The binder covers a largely helical, hydrophobic surface, dotted with charged side chains, on large ribosomal subunit protein uL10 from the Patescibacteria group. It is a minibinder of 78 residues that lays two helices against this surface.

Target sequence: MAITRAKKESLLKGTSDALAKAVSIVFVSFRGVTVHEVNELRDALKGEGVKYTVVKKTLLKKALDAKGFSGEMPELTGEVAFAYLSEVEGVESDITAPARSLQAFVKKLKGKLVFLGGALEGKYLSGTEIVAVATIPPVSVLRGMFVNVINSPIQRFAIALAEVGKIKV

Starting binder: SMAEIREVQGMLRTLAAFKRLLKRLRREMERKRDYARDELGHQRLADAYANAVNVLKDGIAGTEALMRILELQVKPHQ

Modelled complex:
Amino acid sequence: MAITRAKKESLLKGTSDALAKAVSIVFVSFRGVTVHEVNELRDALKGEGVKYTVVKKTLLKKALDAKGFSGEMPELTGEVAFAYLSEVEGVESDITAPARSLQAFVKKLKGKLVFLGGALEGKYLSGTEIVAVATIPPVSVLRGMFVNVINSPIQRFAIALAEVGKIKV
Amino acid sequence: SMAEIREVQGMLRTLAAFKRLLKRLRREMERKRDYARDELGHQRLADAYANAVNVLKDGIAGTEALMRILELQVKPHQ
């Protein structure tokens, strides 16, 4: 009894600490995912700085209730995991990264991995809303598109004016 | 999310200003093209300005396309 209670308290503390640091959280239900598939998923998420944790839904619900996000908590069904991106001081986080990274595996694993919902910036999101977030380009891509859209016409216009300047009037 | 919305709104404002600049430059290049063709009779110079016009048209179109993408991402939050 004491060992089991001590382990529950440790797992609850770890889950609560993760939720406290997270700027973006996505909840998934999984079924029949192989060890190889989980390893591949964890490796891909790690490349985006996203952690993936399997947790009992009763423990997750307890930690979420204590955290107190606004809105309605999504229904947690089946075997549950959550993916999260932790806040890093001085670094702007891509809050879409957990949803986007998981979206690839939701499509690949065809029903074995299903979005349940999430929490972004202190507010719960439904499974449908998380799918919408997963389709948003990452902030780094938006910034790159922005820079390119401005620089490309300036560069091409400078070349065009140089050609005008070669023509003797 | 609010910080994200503000960043995208700032990008939209900058792109709107940039589009206005490109349109002003395009109109100036069109005037120079027309003058070279109609008043100077200098077709090679007119063609060079026409190329500049086309470059600016492409830039305007690209700017508008990104603005549409950014507007779609802001709308669901209003």

All structures and binding effects here are computed rather than measured, so they may be mistaken. Each candidate makes one substitution in the running best, which at first is the starting binder, and only improvements are carried forward.

## Candidate 1: Y49F

Binder Tyr49, in the second helix, rests against target Val164. Is the Y49F variant predicted to lose affinity for the target?

Prediction: No, affinity is preserved. Phe49 keeps the Val164 contact, suggesting that the hydroxyl adds little. The running best retains tyrosine.

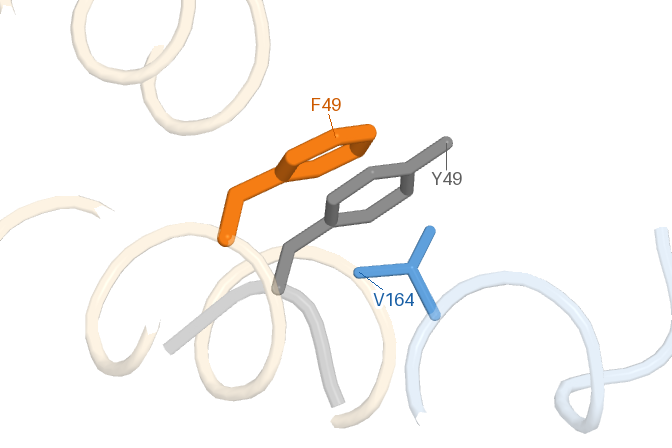
Y49F beside target Val164, with the old side chain in gray, the new one in orange and the target residue in blue. Only one of the repeated predictions is pictured each time, with dashes for its possible hydrogen bonds; the text counts only contacts that most of the models share.

## Candidate 2: R44E

Binder Arg44, early in the second helix, touches target Ile167. So if I introduce R44E, does modelled binding go down?

Prediction: No, it holds steady. Glu44 also touches Ile167. That partner is uncharged, which may explain why reversing the charge matters so little.

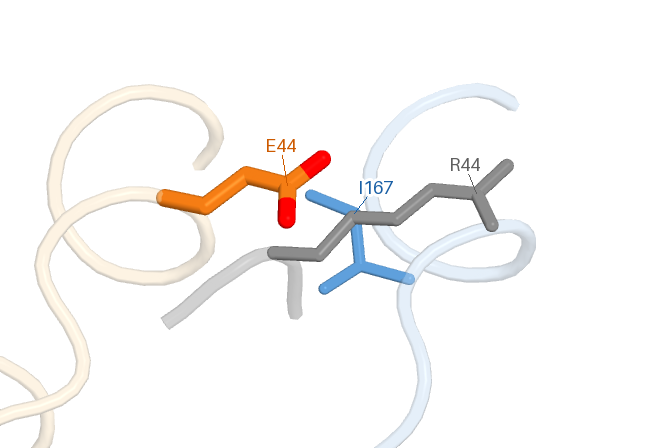
R44E with target Ile167.

## Candidate 3: M29N

Binder Met29, in the first helix, lies against target Phe157. Would you keep the M29N variant or drop it?

Prediction: Either way; computed binding hardly shifts. The shorter, polar Asn29 still reaches Phe157, so a long hydrophobic chain seems unnecessary here. Methionine stays.

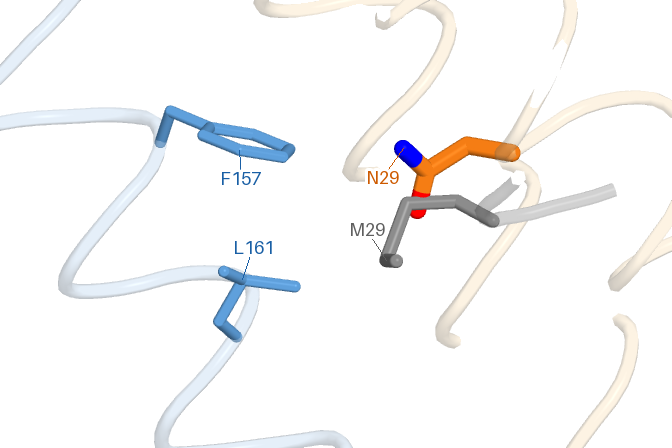
M29N with target Phe157 and Leu161.

## Candidate 4: M2F

Binder Met2, at the start of the first helix, has no lasting contact with the target. Predict the direction in which M2F shifts affinity.

Prediction: Neither direction; affinity is likely unchanged. Phe2 finds no stable partner either, so its ring presumably adds nothing to the interface.

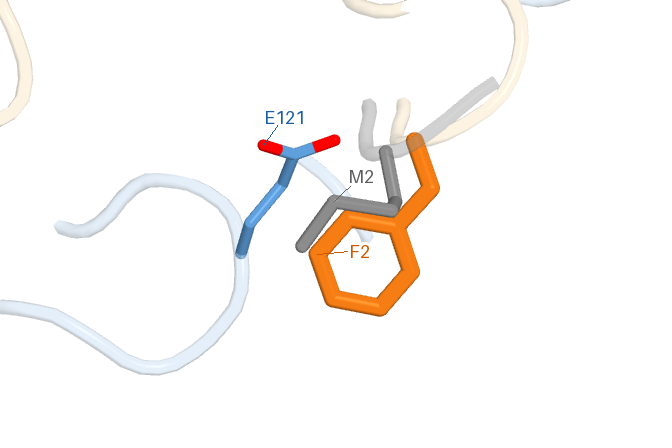
M2F near target Glu121, with the old binder superimposed on the new pose.

## Candidate 5: E7Y

Binder Glu7, in the first helix, forms a salt bridge with target Arg143. Does the E7Y variant lose predicted affinity?

Prediction: Yes, affinity is lost. Tyr7 leans on Arg143, but a neutral ring cannot form the salt bridge, and packing apparently fails to make up for it. Glu7 stays.

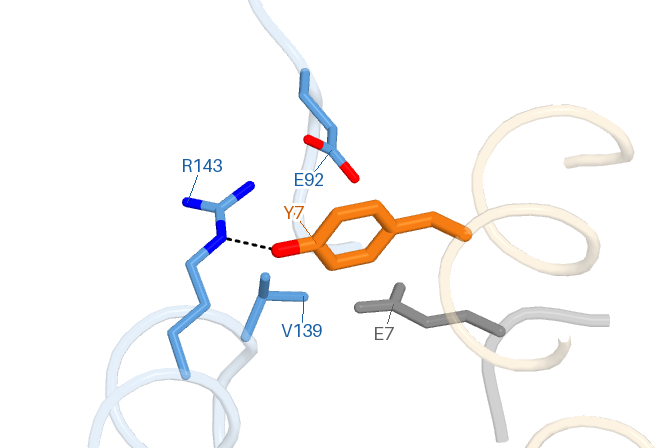
E7Y with target Glu92, Val139 and Arg143.

## Candidate 6: L66F

Binder Leu66, in the second helix, sits against target Met145, Phe146 and Val149. If I introduce L66F, does computed binding go down?

Prediction: No, it stays about level. Phe66 keeps those partners and adds target Leu142, while binder Ser1 gains packing and a hydrogen bond with target Glu92. The added contacts bring no clear benefit, perhaps because leucine already covers this patch adequately.

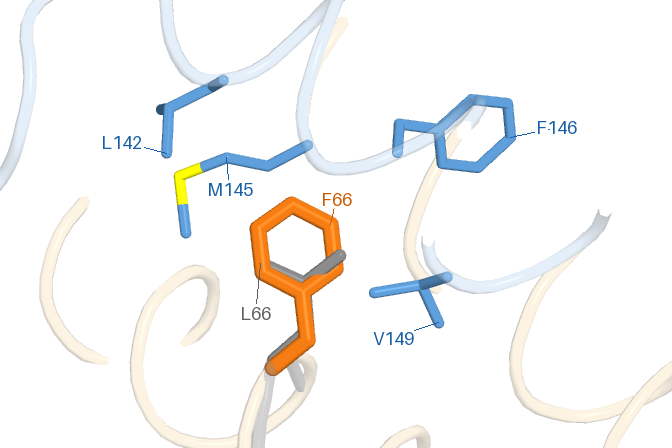
L66F with target Leu142, Met145, Phe146 and Val149, the old binder overlaid on the new pose.

## Candidate 7: V55F

Binder Val55, in the second helix, contacts target Arg156 and Phe157. Would you keep the V55F variant or drop it?

Prediction: Drop it; modelled binding suffers. Phe55 still meets Arg156 but trades Phe157 for target Ala160. The ring is probably too bulky for the space where valine fits against Phe157.

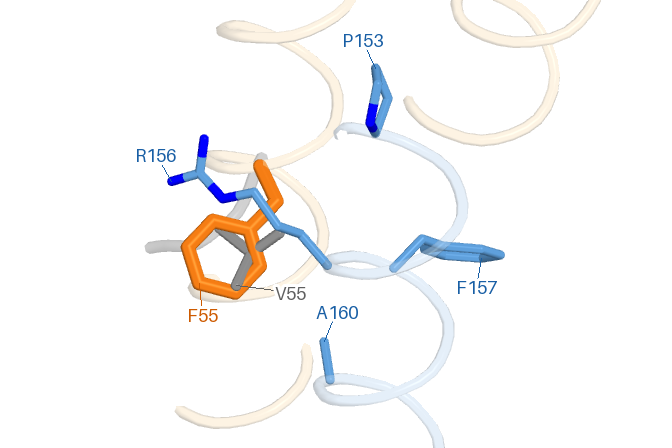
V55F with target Pro153, Arg156, Phe157 and Ala160.

## Candidate 8: M2L

The running best is still the starting binder, whose Met2 has no regular partner on the target. Predict which way M2L moves affinity.

Prediction: Neither way; affinity likely stays put. Like methionine and phenylalanine, leucine makes no lasting contact, which suggests that this position lies outside the interface.

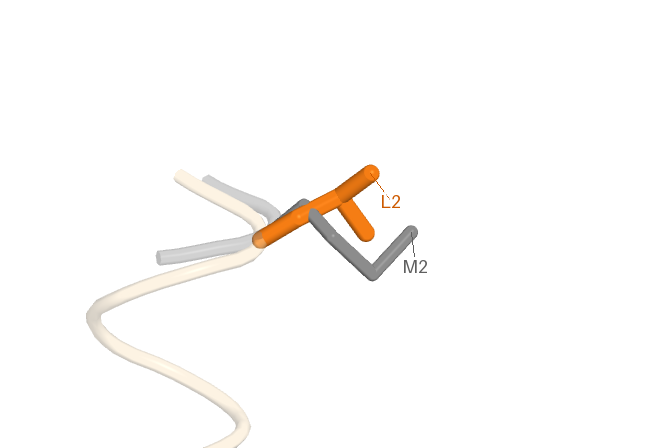
M2L, with no target residue close enough to be drawn.

## Candidate 9: P76F

Binder Pro76, near the end of the second helix, makes no consistent contact with the target. Is the P76F variant expected to lose affinity?

Prediction: No, it gains affinity and becomes the running best. Phe76 settles against target Leu125, Glu129 and Val133. At the other end of the chain, binder Ser1 and Glu4 now touch target Glu92, with Ser1 also hydrogen bonding to it.

The likeliest reason is that the ring buries a mostly hydrophobic patch that proline leaves unused. Removing proline may also help the helix. The same Ser1 contacts appear with L66F without a predicted gain, making them a weaker explanation.

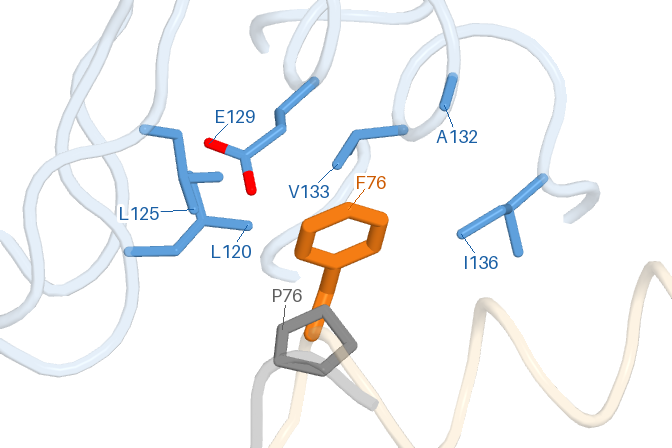
P76F with target Leu125, Glu129, Val133 and their neighbours, the old binder superimposed on the new pose.

## Candidate 10: L72R

Binder Leu72, a helical turn before Phe76, nestles against target Ala132 and Ile136. So if I introduce L72R, does predicted binding go down?

Prediction: Yes, it drops sharply. Arg72 has no steady hold on the target. Binder Phe76 loses target Leu125 and Glu129, and binder His77 loses target Ile95. New contacts from binder Ile69 to target Pro137 and from Phe76 to Ile136 do not compensate.

A charge is costly to bury against nonpolar side chains, so arginine probably avoids the patch and unsettles this end of the helix. Leu72 stays.

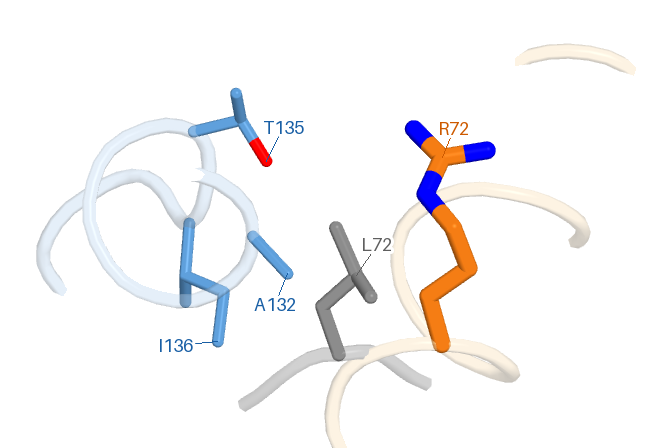
L72R with target Ala132, Thr135 and Ile136.

## Candidate 11: R44E

With Phe76 in the running best, binder Arg44 still touches target Ile167. Would you keep or drop R44E in this setting?

Prediction: Either would do; expected binding is about the same. Glu44 again preserves the Ile167 contact, supporting the idea that the sign of the charge is unimportant here. Arginine remains.

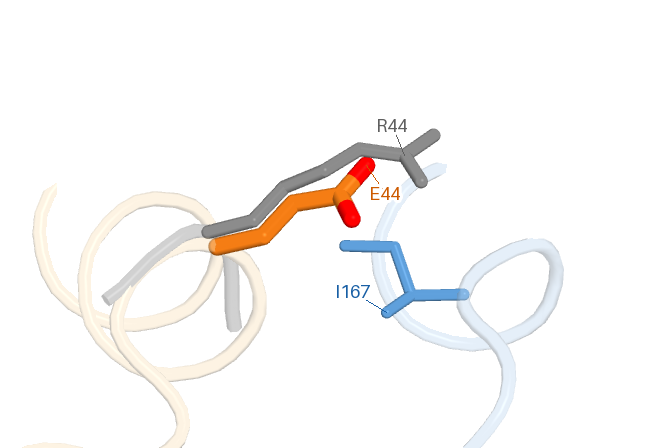
R44E beside target Ile167.

## Candidate 12: E4Q

Binder Glu4, in the first helix, touches target Val139 and Glu92, with the two acidic groups close together. Predict the direction in which E4Q shifts affinity.

Prediction: Upward; affinity likely rises, and E4Q joins P76F in the running best. Gln4 keeps Val139 and hydrogen bonds to Glu92, although binder Ser1 loses its packing there. Glutamine is similar in size to glutamate but neutral, so it plausibly turns a repulsion into a favorable polar contact.

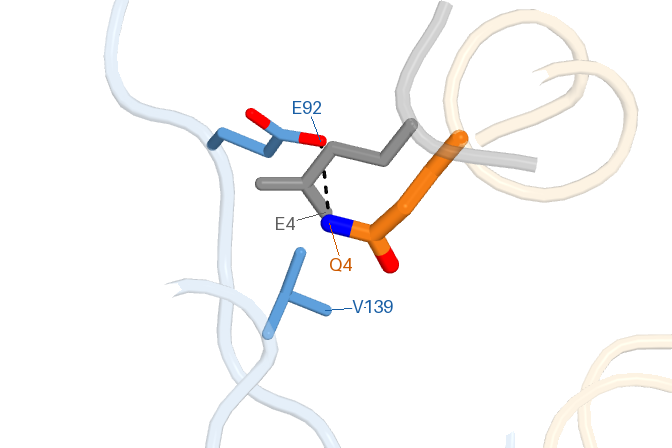
E4Q with target Glu92 and Val139.

## Candidate 13: G62E

Binder Gly62, in the second helix, only grazes target Val149. Does the G62E variant lose computed affinity?

Prediction: No, affinity is maintained. Glu62 forms a salt bridge with target Arg156, and binder Leu22 picks up target Pro153. The cost of stripping water from the charges may cancel the benefit of pairing them. Glycine stays.

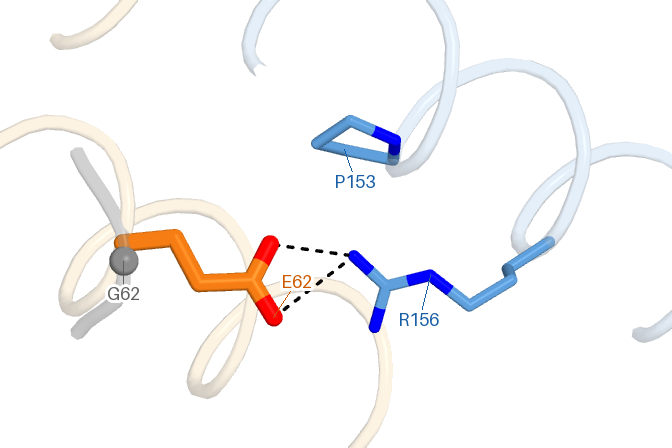
G62E with target Pro153 and Arg156.

## Candidate 14: Q73W

Binder Gln73, late in the second helix, rests on target Ile136. If I introduce Q73W, does modelled binding go down?

Prediction: No, it goes up, and Q73W enters the running best. Trp73 spans target Ile136, Val139 and Leu142. Binder Gln4 shifts its packing from Val139 to target Glu92, and binder Gln78 gains a backbone hydrogen bond with target Lys123. The broad indole ring probably helps by covering hydrophobic surface that glutamine leaves open.

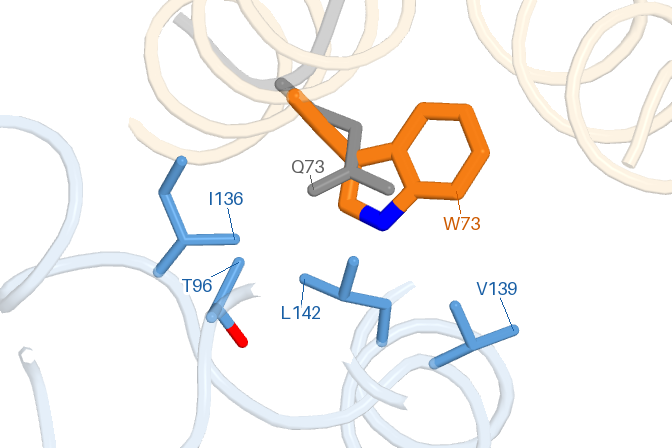
Q73W with target Thr96, Ile136, Val139 and Leu142.

## Candidate 15: D58T

Binder Asp58, in the second helix, makes a salt bridge with target Arg156. Would you keep the D58T variant or drop it?

Prediction: Either way; predicted binding doesn't noticeably shift. Thr58 merely brushes Arg156, and the hydrogen bond between binder Gln78 and target Lys123 disappears. As with G62E, pairing a charge with Arg156 seems worth little. The running best keeps Asp58.

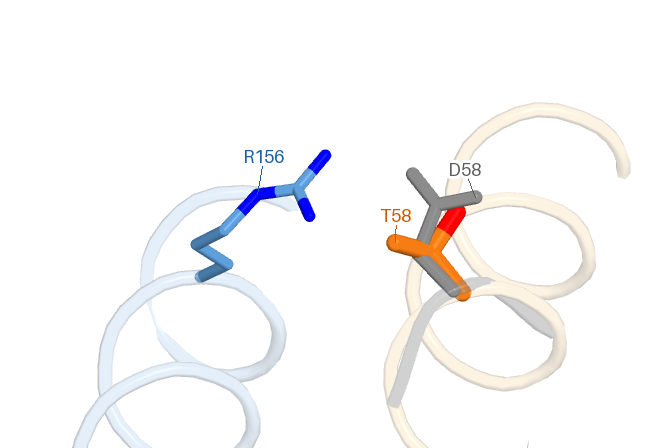
D58T with target Arg156.

## Candidate 16: E71R

Binder Glu71, in the second helix, has no stable partner on the target. Predict which way E71R moves affinity.

Prediction: Neither direction; affinity is likely unchanged. Arg71 also stays unengaged, which probably explains the tolerance. The bond from binder Gln78 to target Lys123 is again lost at no evident cost.

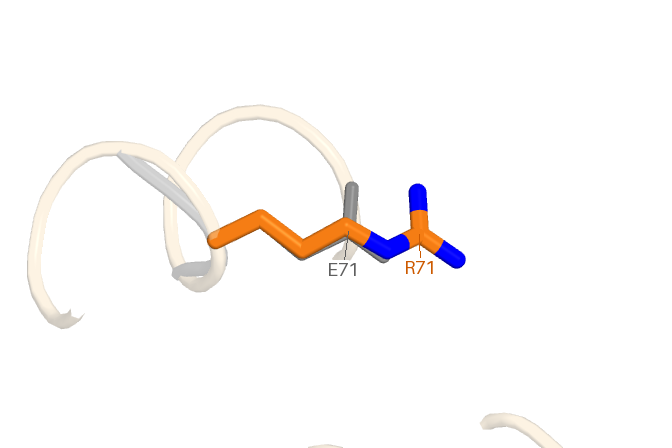
E71R, with no target residue near enough to show.

## Candidate 17: T14Y

Binder Thr14, in the first helix, lies against target Phe146. Is the T14Y variant predicted to lose affinity?

Prediction: No, affinity is preserved. Tyr14 keeps Phe146 and extends to target Ile150. There seems to be room for a ring, though the contacts do not explain why the extra packing brings no gain. Threonine stays.

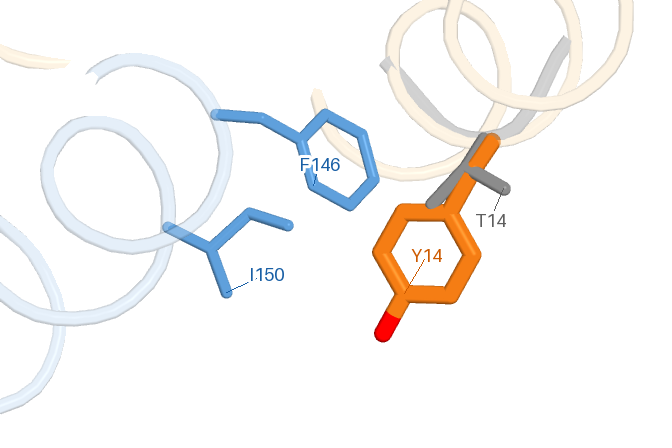
T14Y with target Phe146 and Ile150.

## Candidate 18: L45F

Binder Leu45, early in the second helix, touches target Ile167. So if I introduce L45F, does computed binding go down?

Prediction: No, it holds steady. Phe45 reaches target Val164 and Val169 as well as Ile167. These lie at the end of the target chain, which may be too mobile to reward more packing. Leucine stays.

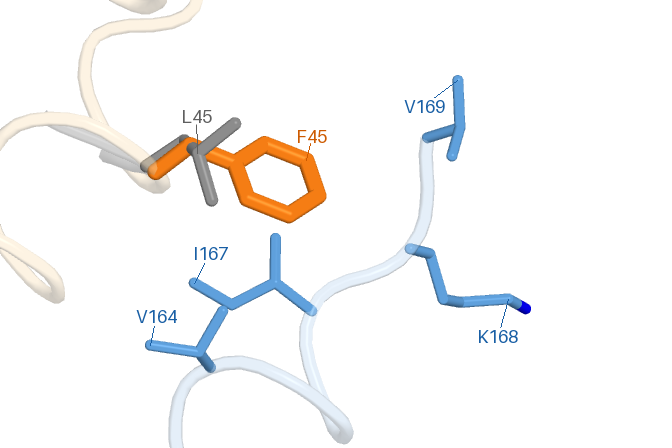
L45F with target Val164, Ile167, Lys168 and Val169.

## What does this target want from a binder?

The best design overall carries E4Q+Q73W+P76F. It is predicted to bind far better than the starting binder, and its interface is modelled with confidence.

Final binder: SMAQIREVQGMLRTLAAFKRLLKRLRREMERKRDYARDELGHQRLADAYANAVNVLKDGIAGTEALMRILELWVKFHQ

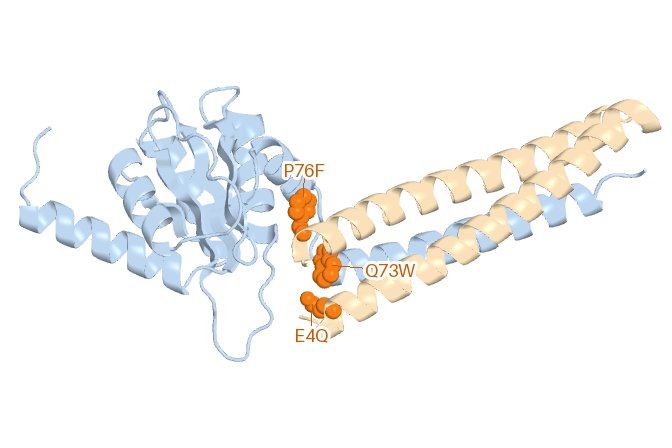
The whole final complex, with the target in pale blue, the binder in pale orange and the side chains of E4Q+Q73W+P76F as orange spheres.

The predictions favor a long hydrophobic face. Binder Met11, Leu15, Phe18, Leu66 and Leu70 cover the target from Leu142 to Ile154, while binder Leu25, Ala52, Val55 and Leu56 gather around target Phe157. Most of these go untested, so their importance is inferred from their contacts. Binder position 55 does better with compact valine than with phenylalanine, whereas rings at 14, 45 and 66 add contacts without a predicted gain.

Near the binder's C terminus, the predictions favor leucine at 72 and large aromatics at 73 and 76, covering target Leu125, Ala132, Val133, Ile136, Val139 and Leu142. Near its N terminus, they favor a neutral amide at 4 beside target Glu92 and an acid at 7 to pair with target Arg143. Salt bridges to target Arg156 appear optional, and the substitutions tried at binder positions 2, 29, 44, 49 and 71 make little difference.

In the binder, the predictions argue against an acid at 4, giving up the acid at 7, a bulky ring at 55 and, most strongly, a charged side chain such as arginine in place of Leu72.